The target is a bacterial YdhG-like domain-containing protein, or possibly one domain of it, with this sequence: MKELDHPLKKEVEVVRRLILGVDPEIREGIKWNAPSFRTTEHFATFNLRAKDRIRLILHFGAKVKATAKEGIEVADPSGLLEWLARDRCLVSFSDKNDVEAKRGALEAVIREWMRWV

The starting binder is a 118-residue nanobody: QVQLVESGGGLVQAGGSLRLSCAASRSTDEMFYVGWYRQAPGKQRELVADIFLGEDPVYADSVKGRFTIARDNAKNTAYLQMNSLKPEDTAVYYCNAEIFDDDGEELWGQGTQVTVSS

In silico complex, binder last:
């Protein structure tokens, strides 16, 4: 992370720390050529191709894909999630203020998402 | 293993059009990112256009209004429609994609030559 060449690298670091702080079992890794977070399987991965925003993809591994076909329910009262597929969501952050505004919602969503991992 | 197969390149007169295709082989998962890049002789590879699932396409200034990127999710295929081609567009064009699968690999095609004659 310290060597990340991204205009929003400080904000990426904040999001990274938020995710890691949700549960002590969360570990860091690399998936899709970007920083990723896992327990048994990777479930949250950055996409940093855009320079004007941060994208975080919530997803499952192969084992959970069969379960996802029967439906996944994740509480999202603030509308943080953009569903890309039945088992994939996008969360976006535009700047420092946006990260702070979404902090609590992100932590809650990550906790809910992990129950399906 | 999933592979990207590019097609549609060739020789064309200035002002002409070509349509490049990029298909993901043996994958039922969606491409959530597709980008077209090009590299002319002696130059660095540059982004031409890309599209992230759920968002509007992004274009390099040099191709805006002339090129259009599109996806056909049913065929797991991406296209680059290139109109009003100029000699400056001559390059090898590469498809780059990221697909929702467990391996999570970034995929590149082998490249397809586009040559625009004056």

The target's site spans strands bearing Lys31, Asn47, Arg55, Ile57, Leu84, Arg88 and Leu90, and loops bearing Trp32, Asn33, Arg49, Ala50 and Arg53. Numbering runs sequentially along each chain, and residues below are the binder's unless assigned to the target. All complexes here are computer models, so structures and binding outcomes alike are predictions rather than measurements. The starting design serves as the current lead.

The first mutant, Phe32Ser in CDR1 with Gly104Tyr in CDR3, is predicted to weaken binding. Phe32 lay against target Trp32 and Ile57, while Gly104 made a backbone-to-backbone hydrogen bond with that tryptophan. The mutant cannot be placed reliably, and either the lost ring or crowding at the glycine could be responsible.

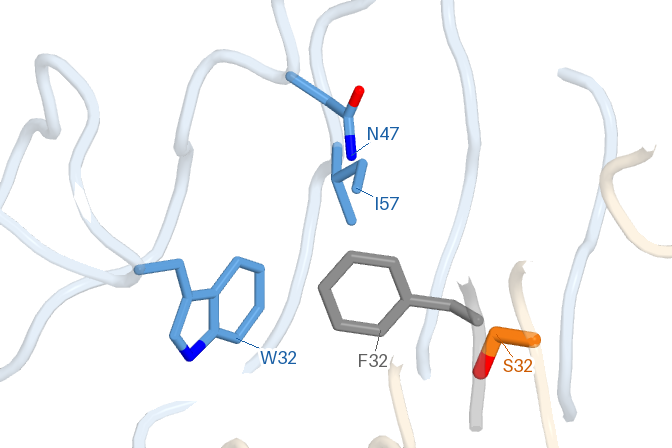
Phe32Ser near target Trp32, Asn47 and Ile57, with the old side chain gray, the new one orange and target residues blue. Dashes in these pictures mark polar contacts in a single prediction; the text follows the consensus of the predictions, so the two can differ.

Glu106Tyr, in CDR3, also weakens predicted binding. The glutamate formed a salt bridge with target Arg49, which a neutral tyrosine cannot replace. That may matter in this design, though the new pose is too uncertain to tell.

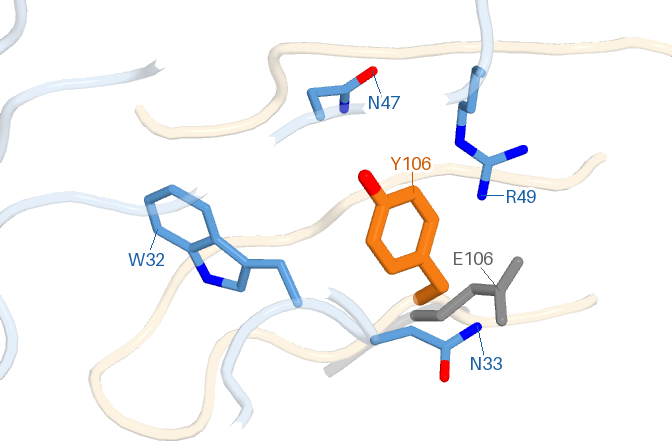
Glu106Tyr with target Trp32, Asn33, Asn47 and Arg49.

Tyr33Phe in CDR1 with Asp102Tyr in CDR3 is predicted to strengthen binding greatly. Phe33 rests on target Arg49 as the tyrosine did. Asp102 hydrogen-bonded to target Lys31 and Ala62, whereas Tyr102 bonds through its backbone to target Trp32. Neighboring Asp103 now meets target Lys31 and bonds to the backbone of target Trp32, while Asp29 loses a salt bridge to target Lys65. A better-seated CDR3 is a plausible explanation, but neither edit is tested alone. Both enter the current lead.

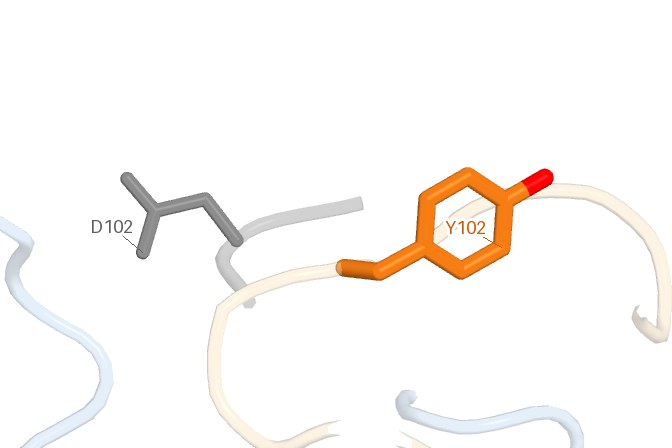
Asp102Tyr, with no target residue near enough to draw.

With Asp103Tyr, predicted binding becomes far weaker. Besides those new contacts, the aspartate paired its charge with target Lys31. A bulky neutral ring probably suits this spot poorly, and no dependable pose emerges.

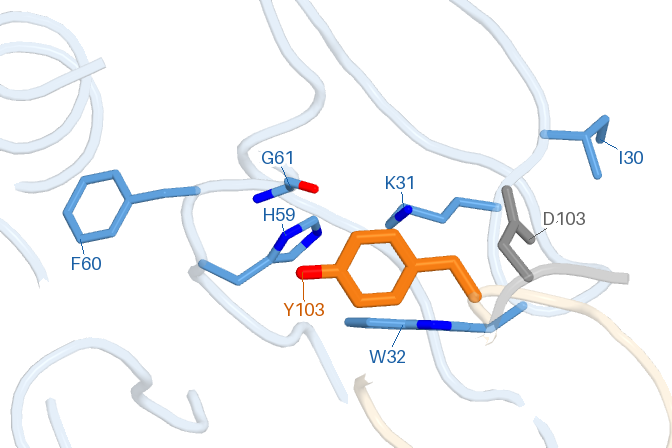
Asp103Tyr beside target Lys31, Trp32, His59 and Phe60.

Glu55Arg and Val58Tyr, both in CDR2, together strengthen predicted binding. Glu55 formed salt bridges with target Arg53 and Arg55; the new arginine lies against target Leu84 instead. Val58 had no consistent partner, but Tyr58 reaches target Ala50, Asp52 and Arg53. The binder shifts, bringing Phe33 onto target Asn47, framework Leu47 onto target Arg49, and Glu30 into a salt bridge with target Arg88. The added packing apparently outweighs the lost contacts, which include the Asp103 salt bridge. This mutant becomes the current lead.

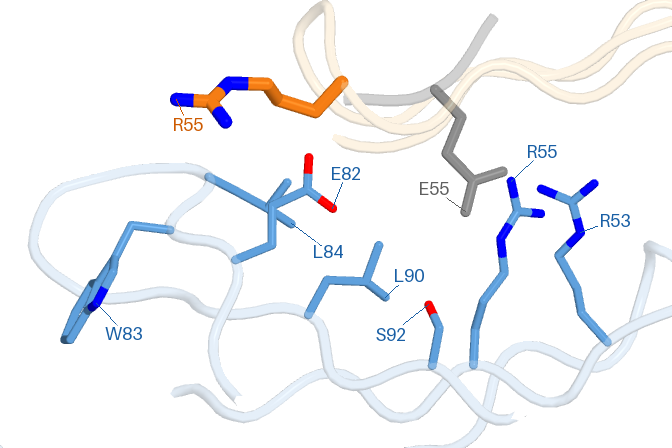
Glu55Arg among target Arg53, Arg55, Glu82, Leu84 and Leu90.

Tyr58Thr is predicted to weaken binding sharply. Threonine does not hold the target loop that the ring covered. The pose shifts, Phe33 leaves target Asn47, and Leu47 leaves target Arg49 and Ala50. This single edit suggests that the ring supports the surrounding interface as well as its own contacts.

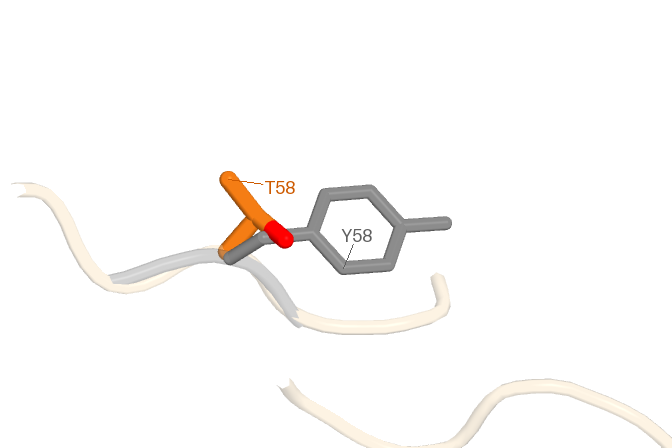
Tyr58Thr, with no target residue within drawing range.

Asp50Ser in CDR2 with Gly104Gln causes a large predicted weakening. Asp50 made a salt bridge with target Arg55, and the Gly104 backbone bonded to target Asn33. Serine removes the charge, while glutamine may restrict the loop's shape. Without a trustworthy pose, the two effects cannot be separated.

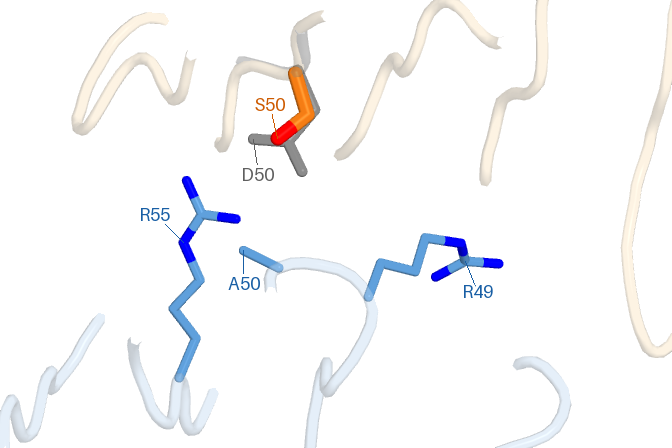
Asp50Ser near target Arg49, Ala50 and Arg55.

Glu98Asp, in CDR3, is predicted to strengthen binding. Both acids touch target Trp32 and form a salt bridge with target Arg49, but the mutant adds a hydrogen bond from the Glu106 backbone to target Asn33. Shortening the side chain by one carbon may let the loop settle closer. The current lead takes up this edit.

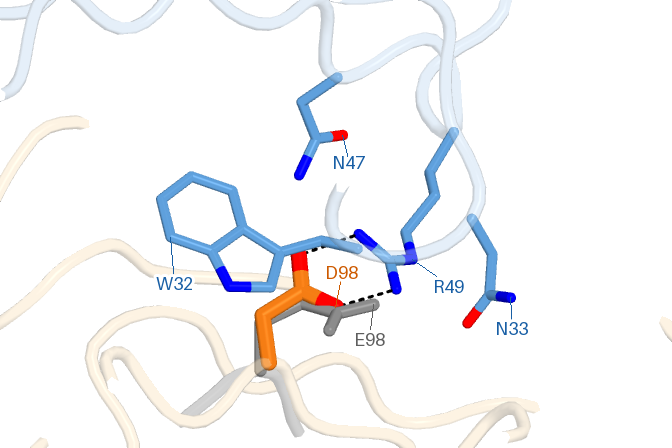
Glu98Asp with target Trp32, Asn33, Asn47 and Arg49.

Modeled binding weakens with Glu105Gly, also in CDR3. The glutamate only grazed target Asn33, and glycine makes no lasting contact. However, Glu106 swaps its backbone bond to target Asn33 for a side-chain bond, and Phe52 leaves target Leu90. Added loop flexibility could explain how such a peripheral residue matters.

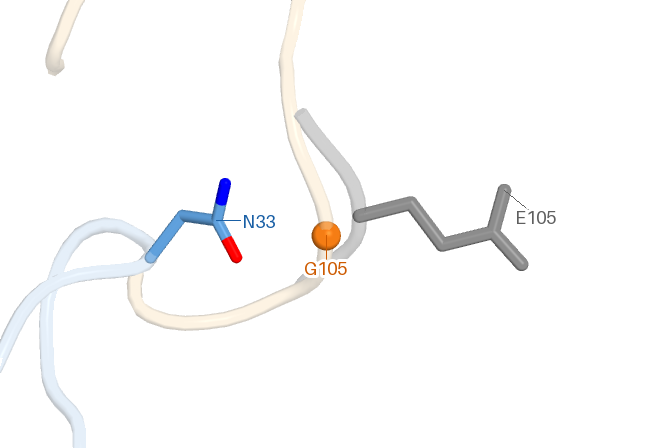
Glu105Gly beside target Asn33.

Tyr58Phe leaves predicted binding essentially unchanged. Phenylalanine keeps the packing against target Ala50 and Arg53 and also touches target Asp52. The ring therefore seems to do the work, with the hydroxyl dispensable. The current lead keeps tyrosine.

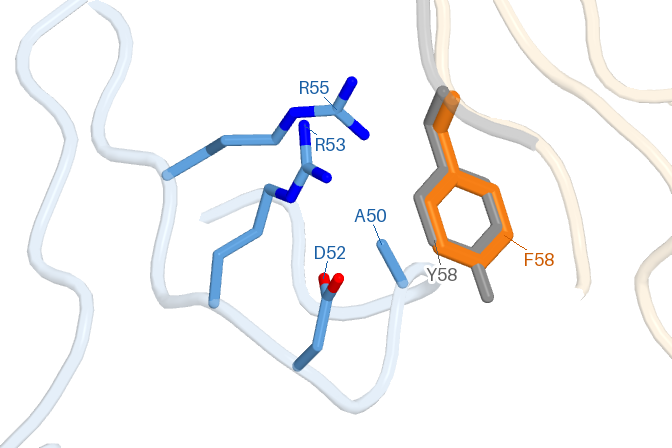
Tyr58Phe with target Ala50, Asp52, Arg53 and Arg55.

Combining Arg55Glu with Tyr58Thr is predicted to weaken binding greatly. Glu55 trades contact with target Leu84 for its earlier salt bridges to target Arg53 and Arg55, but Thr58 scarcely reaches target Arg53. The binder shifts, and Phe33 and Leu47 lose the same contacts as with Tyr58Thr alone. Restored charge pairs apparently cannot make up for the ring.

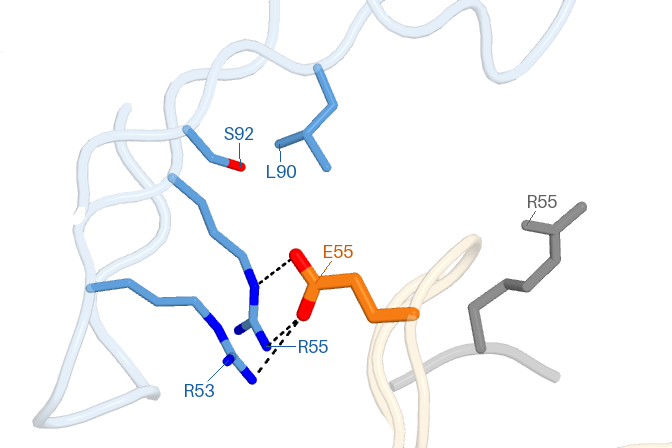
Arg55Glu near target Arg53, Arg55, Leu90 and Ser92.

Phe32Ala with Pro57Glu in CDR2 gives much weaker predicted binding. Alanine loses the contact with target Trp32. Pro57 brushed target Arg53 and Arg55, while Glu57 bonds through its backbone to target Arg53. Tyr102 also loses its bond to target Trp32. Removing the aromatic ring is a likely cost, though replacing a rigid proline may contribute.

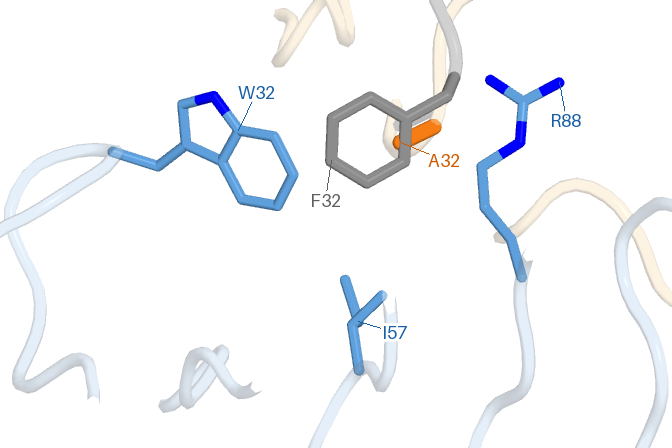
Phe32Ala with target Trp32, Ile57 and Arg88.

Asp56Thr in CDR2 with Asp98Glu is expected to weaken binding. Asp56 had a salt bridge and a backbone bond to target Arg55, although it sat near the like charge of target Glu82. Threonine removes that repulsion and packs against target Glu82 and Leu90, but forfeits both bonds. Glu98 keeps the aspartate's partners, while the Tyr102 and Glu106 backbone bonds disappear. Since the edit at 98 undoes an earlier gain, the effect of threonine itself is unclear.

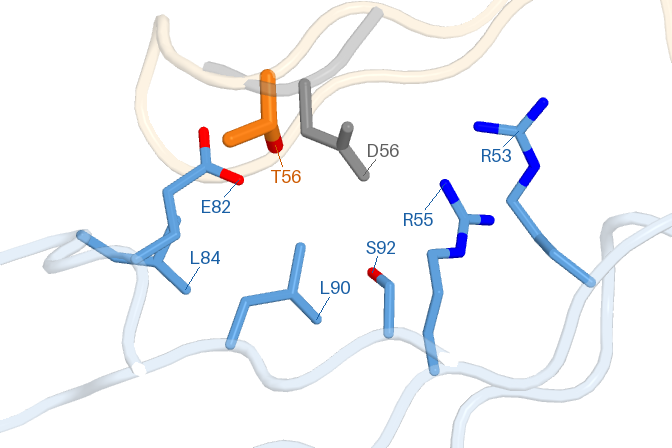
Asp56Thr near target Arg55, Glu82, Leu84 and Leu90.

Glu30Ile in CDR1 with Arg55Gln is predicted to weaken binding substantially. Isoleucine gives up the salt bridge to target Arg88 and finds no steady replacement. Gln55 leaves target Leu84, bonding to target Glu82 and touching target Leu90. The pose moves, stripping contacts from Phe33 and Leu47, and either edit could be the cause.

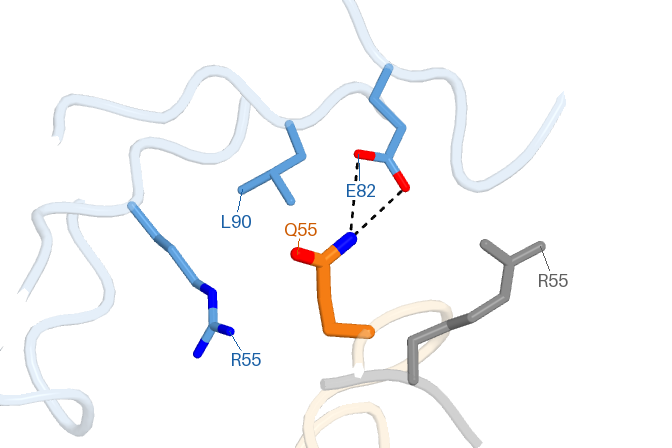
Arg55Gln with target Arg55, Glu82 and Leu90.

Asp50Leu produces a steep fall in predicted binding. Leucine packs against target Arg49 but cannot pair with the charge of target Arg55. Leu47 loses its contacts with target Arg49 and Ala50, and Phe52 leaves target Asn47. New salt bridges from CDR3 do not compensate, which suggests that this position needs its acid.

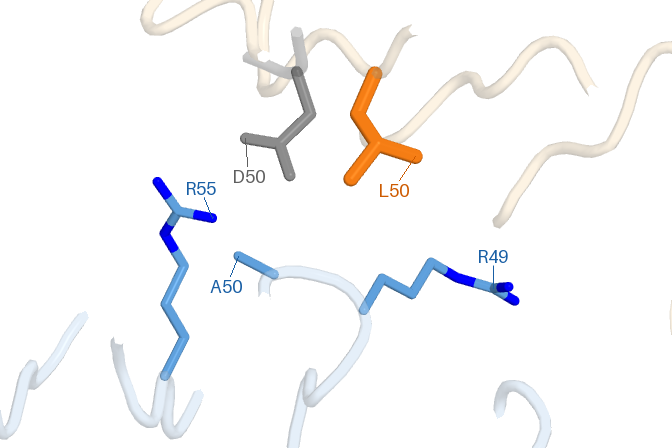
Asp50Leu among target Arg49, Ala50 and Arg55.

Phe52Glu in CDR2 with Ile99Trp in CDR3 weakens predicted binding severely. Phe52 nestled among target Asn47, Arg55, Ile57, Leu84 and Leu90, and the Ile99 backbone bonded to target Trp32. Burying a charge in that partly hydrophobic patch is probably costly, and tryptophan may crowd the loop. The model offers no credible pose to decide between them.

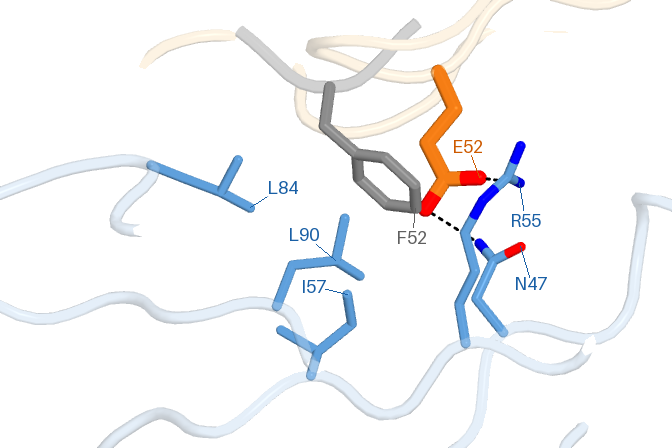
Phe52Glu with target Asn47, Arg55, Ile57, Leu84 and Leu90.

Asp103Tyr, now made on the current lead, is again predicted to weaken binding greatly. Tyrosine touches and hydrogen-bonds to target Lys31, but the aspartate's bond to the backbone of target Trp32 is gone, and Leu53 leaves target Leu84. Both tests fit a need for a short side chain that can bond to that backbone.

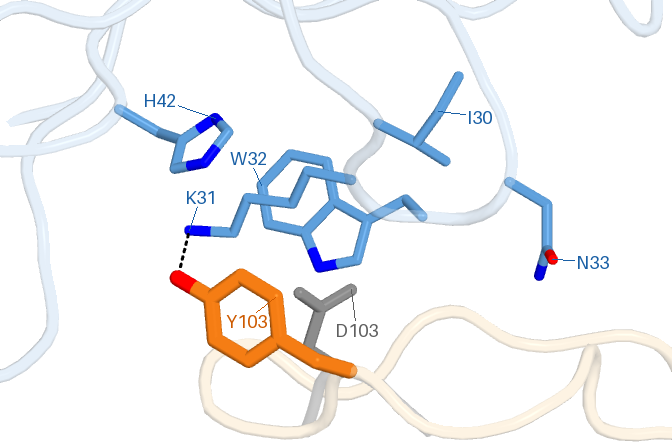
Asp103Tyr near target Ile30, Lys31, Trp32 and Asn33.

The best design overall carries Tyr33Phe, Glu55Arg, Val58Tyr, Glu98Asp and Asp102Tyr. It has a confidently modeled interface and is predicted to bind far more strongly than the start: QVQLVESGGGLVQAGGSLRLSCAASRSTDEMFFVGWYRQAPGKQRELVADIFLGRDPYYADSVKGRFTIARDNAKNTAYLQMNSLKPEDTAVYYCNADIFDYDGEELWGQGTQVTVSS

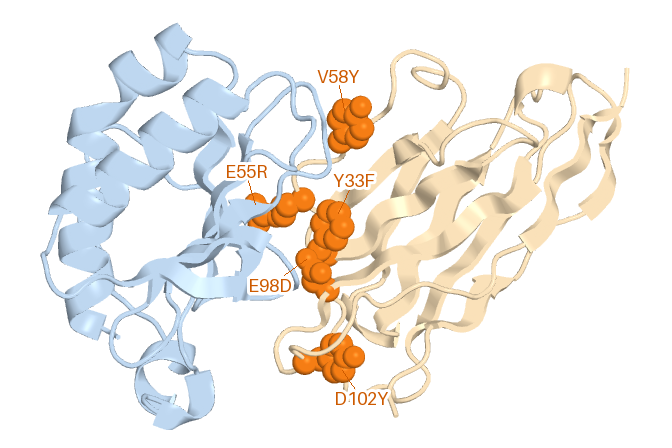
The final complex, with the target pale blue, the binder pale orange and the changed side chains as orange spheres.

The predictions favor a binder that combines aromatic packing with precisely placed acids. Single edits give the clearest guidance: tyrosine or phenylalanine at 58 over target Ala50 and Arg53, aspartate at 50 against target Arg55, aspartate rather than glutamate at 98 against target Arg49, and aspartate at 103 beside target Lys31 and Trp32. Paired edits give softer support for Phe32 on target Trp32, Phe52 in the hydrophobic patch, Glu30 at target Arg88, Arg55 on target Leu84, and Phe33 together with Tyr102.

The models also favor preserving the CDR3 hydrogen bonds along target Trp32 and Asn33. They argue against shrinking the aromatic side chains, replacing the key acids with bulky neutral residues, putting glycine at 105 and, less certainly, adding a side chain at 104. Although this site is rich in arginine, extra salt bridges do not appear to repay the loss of well-fitted packing.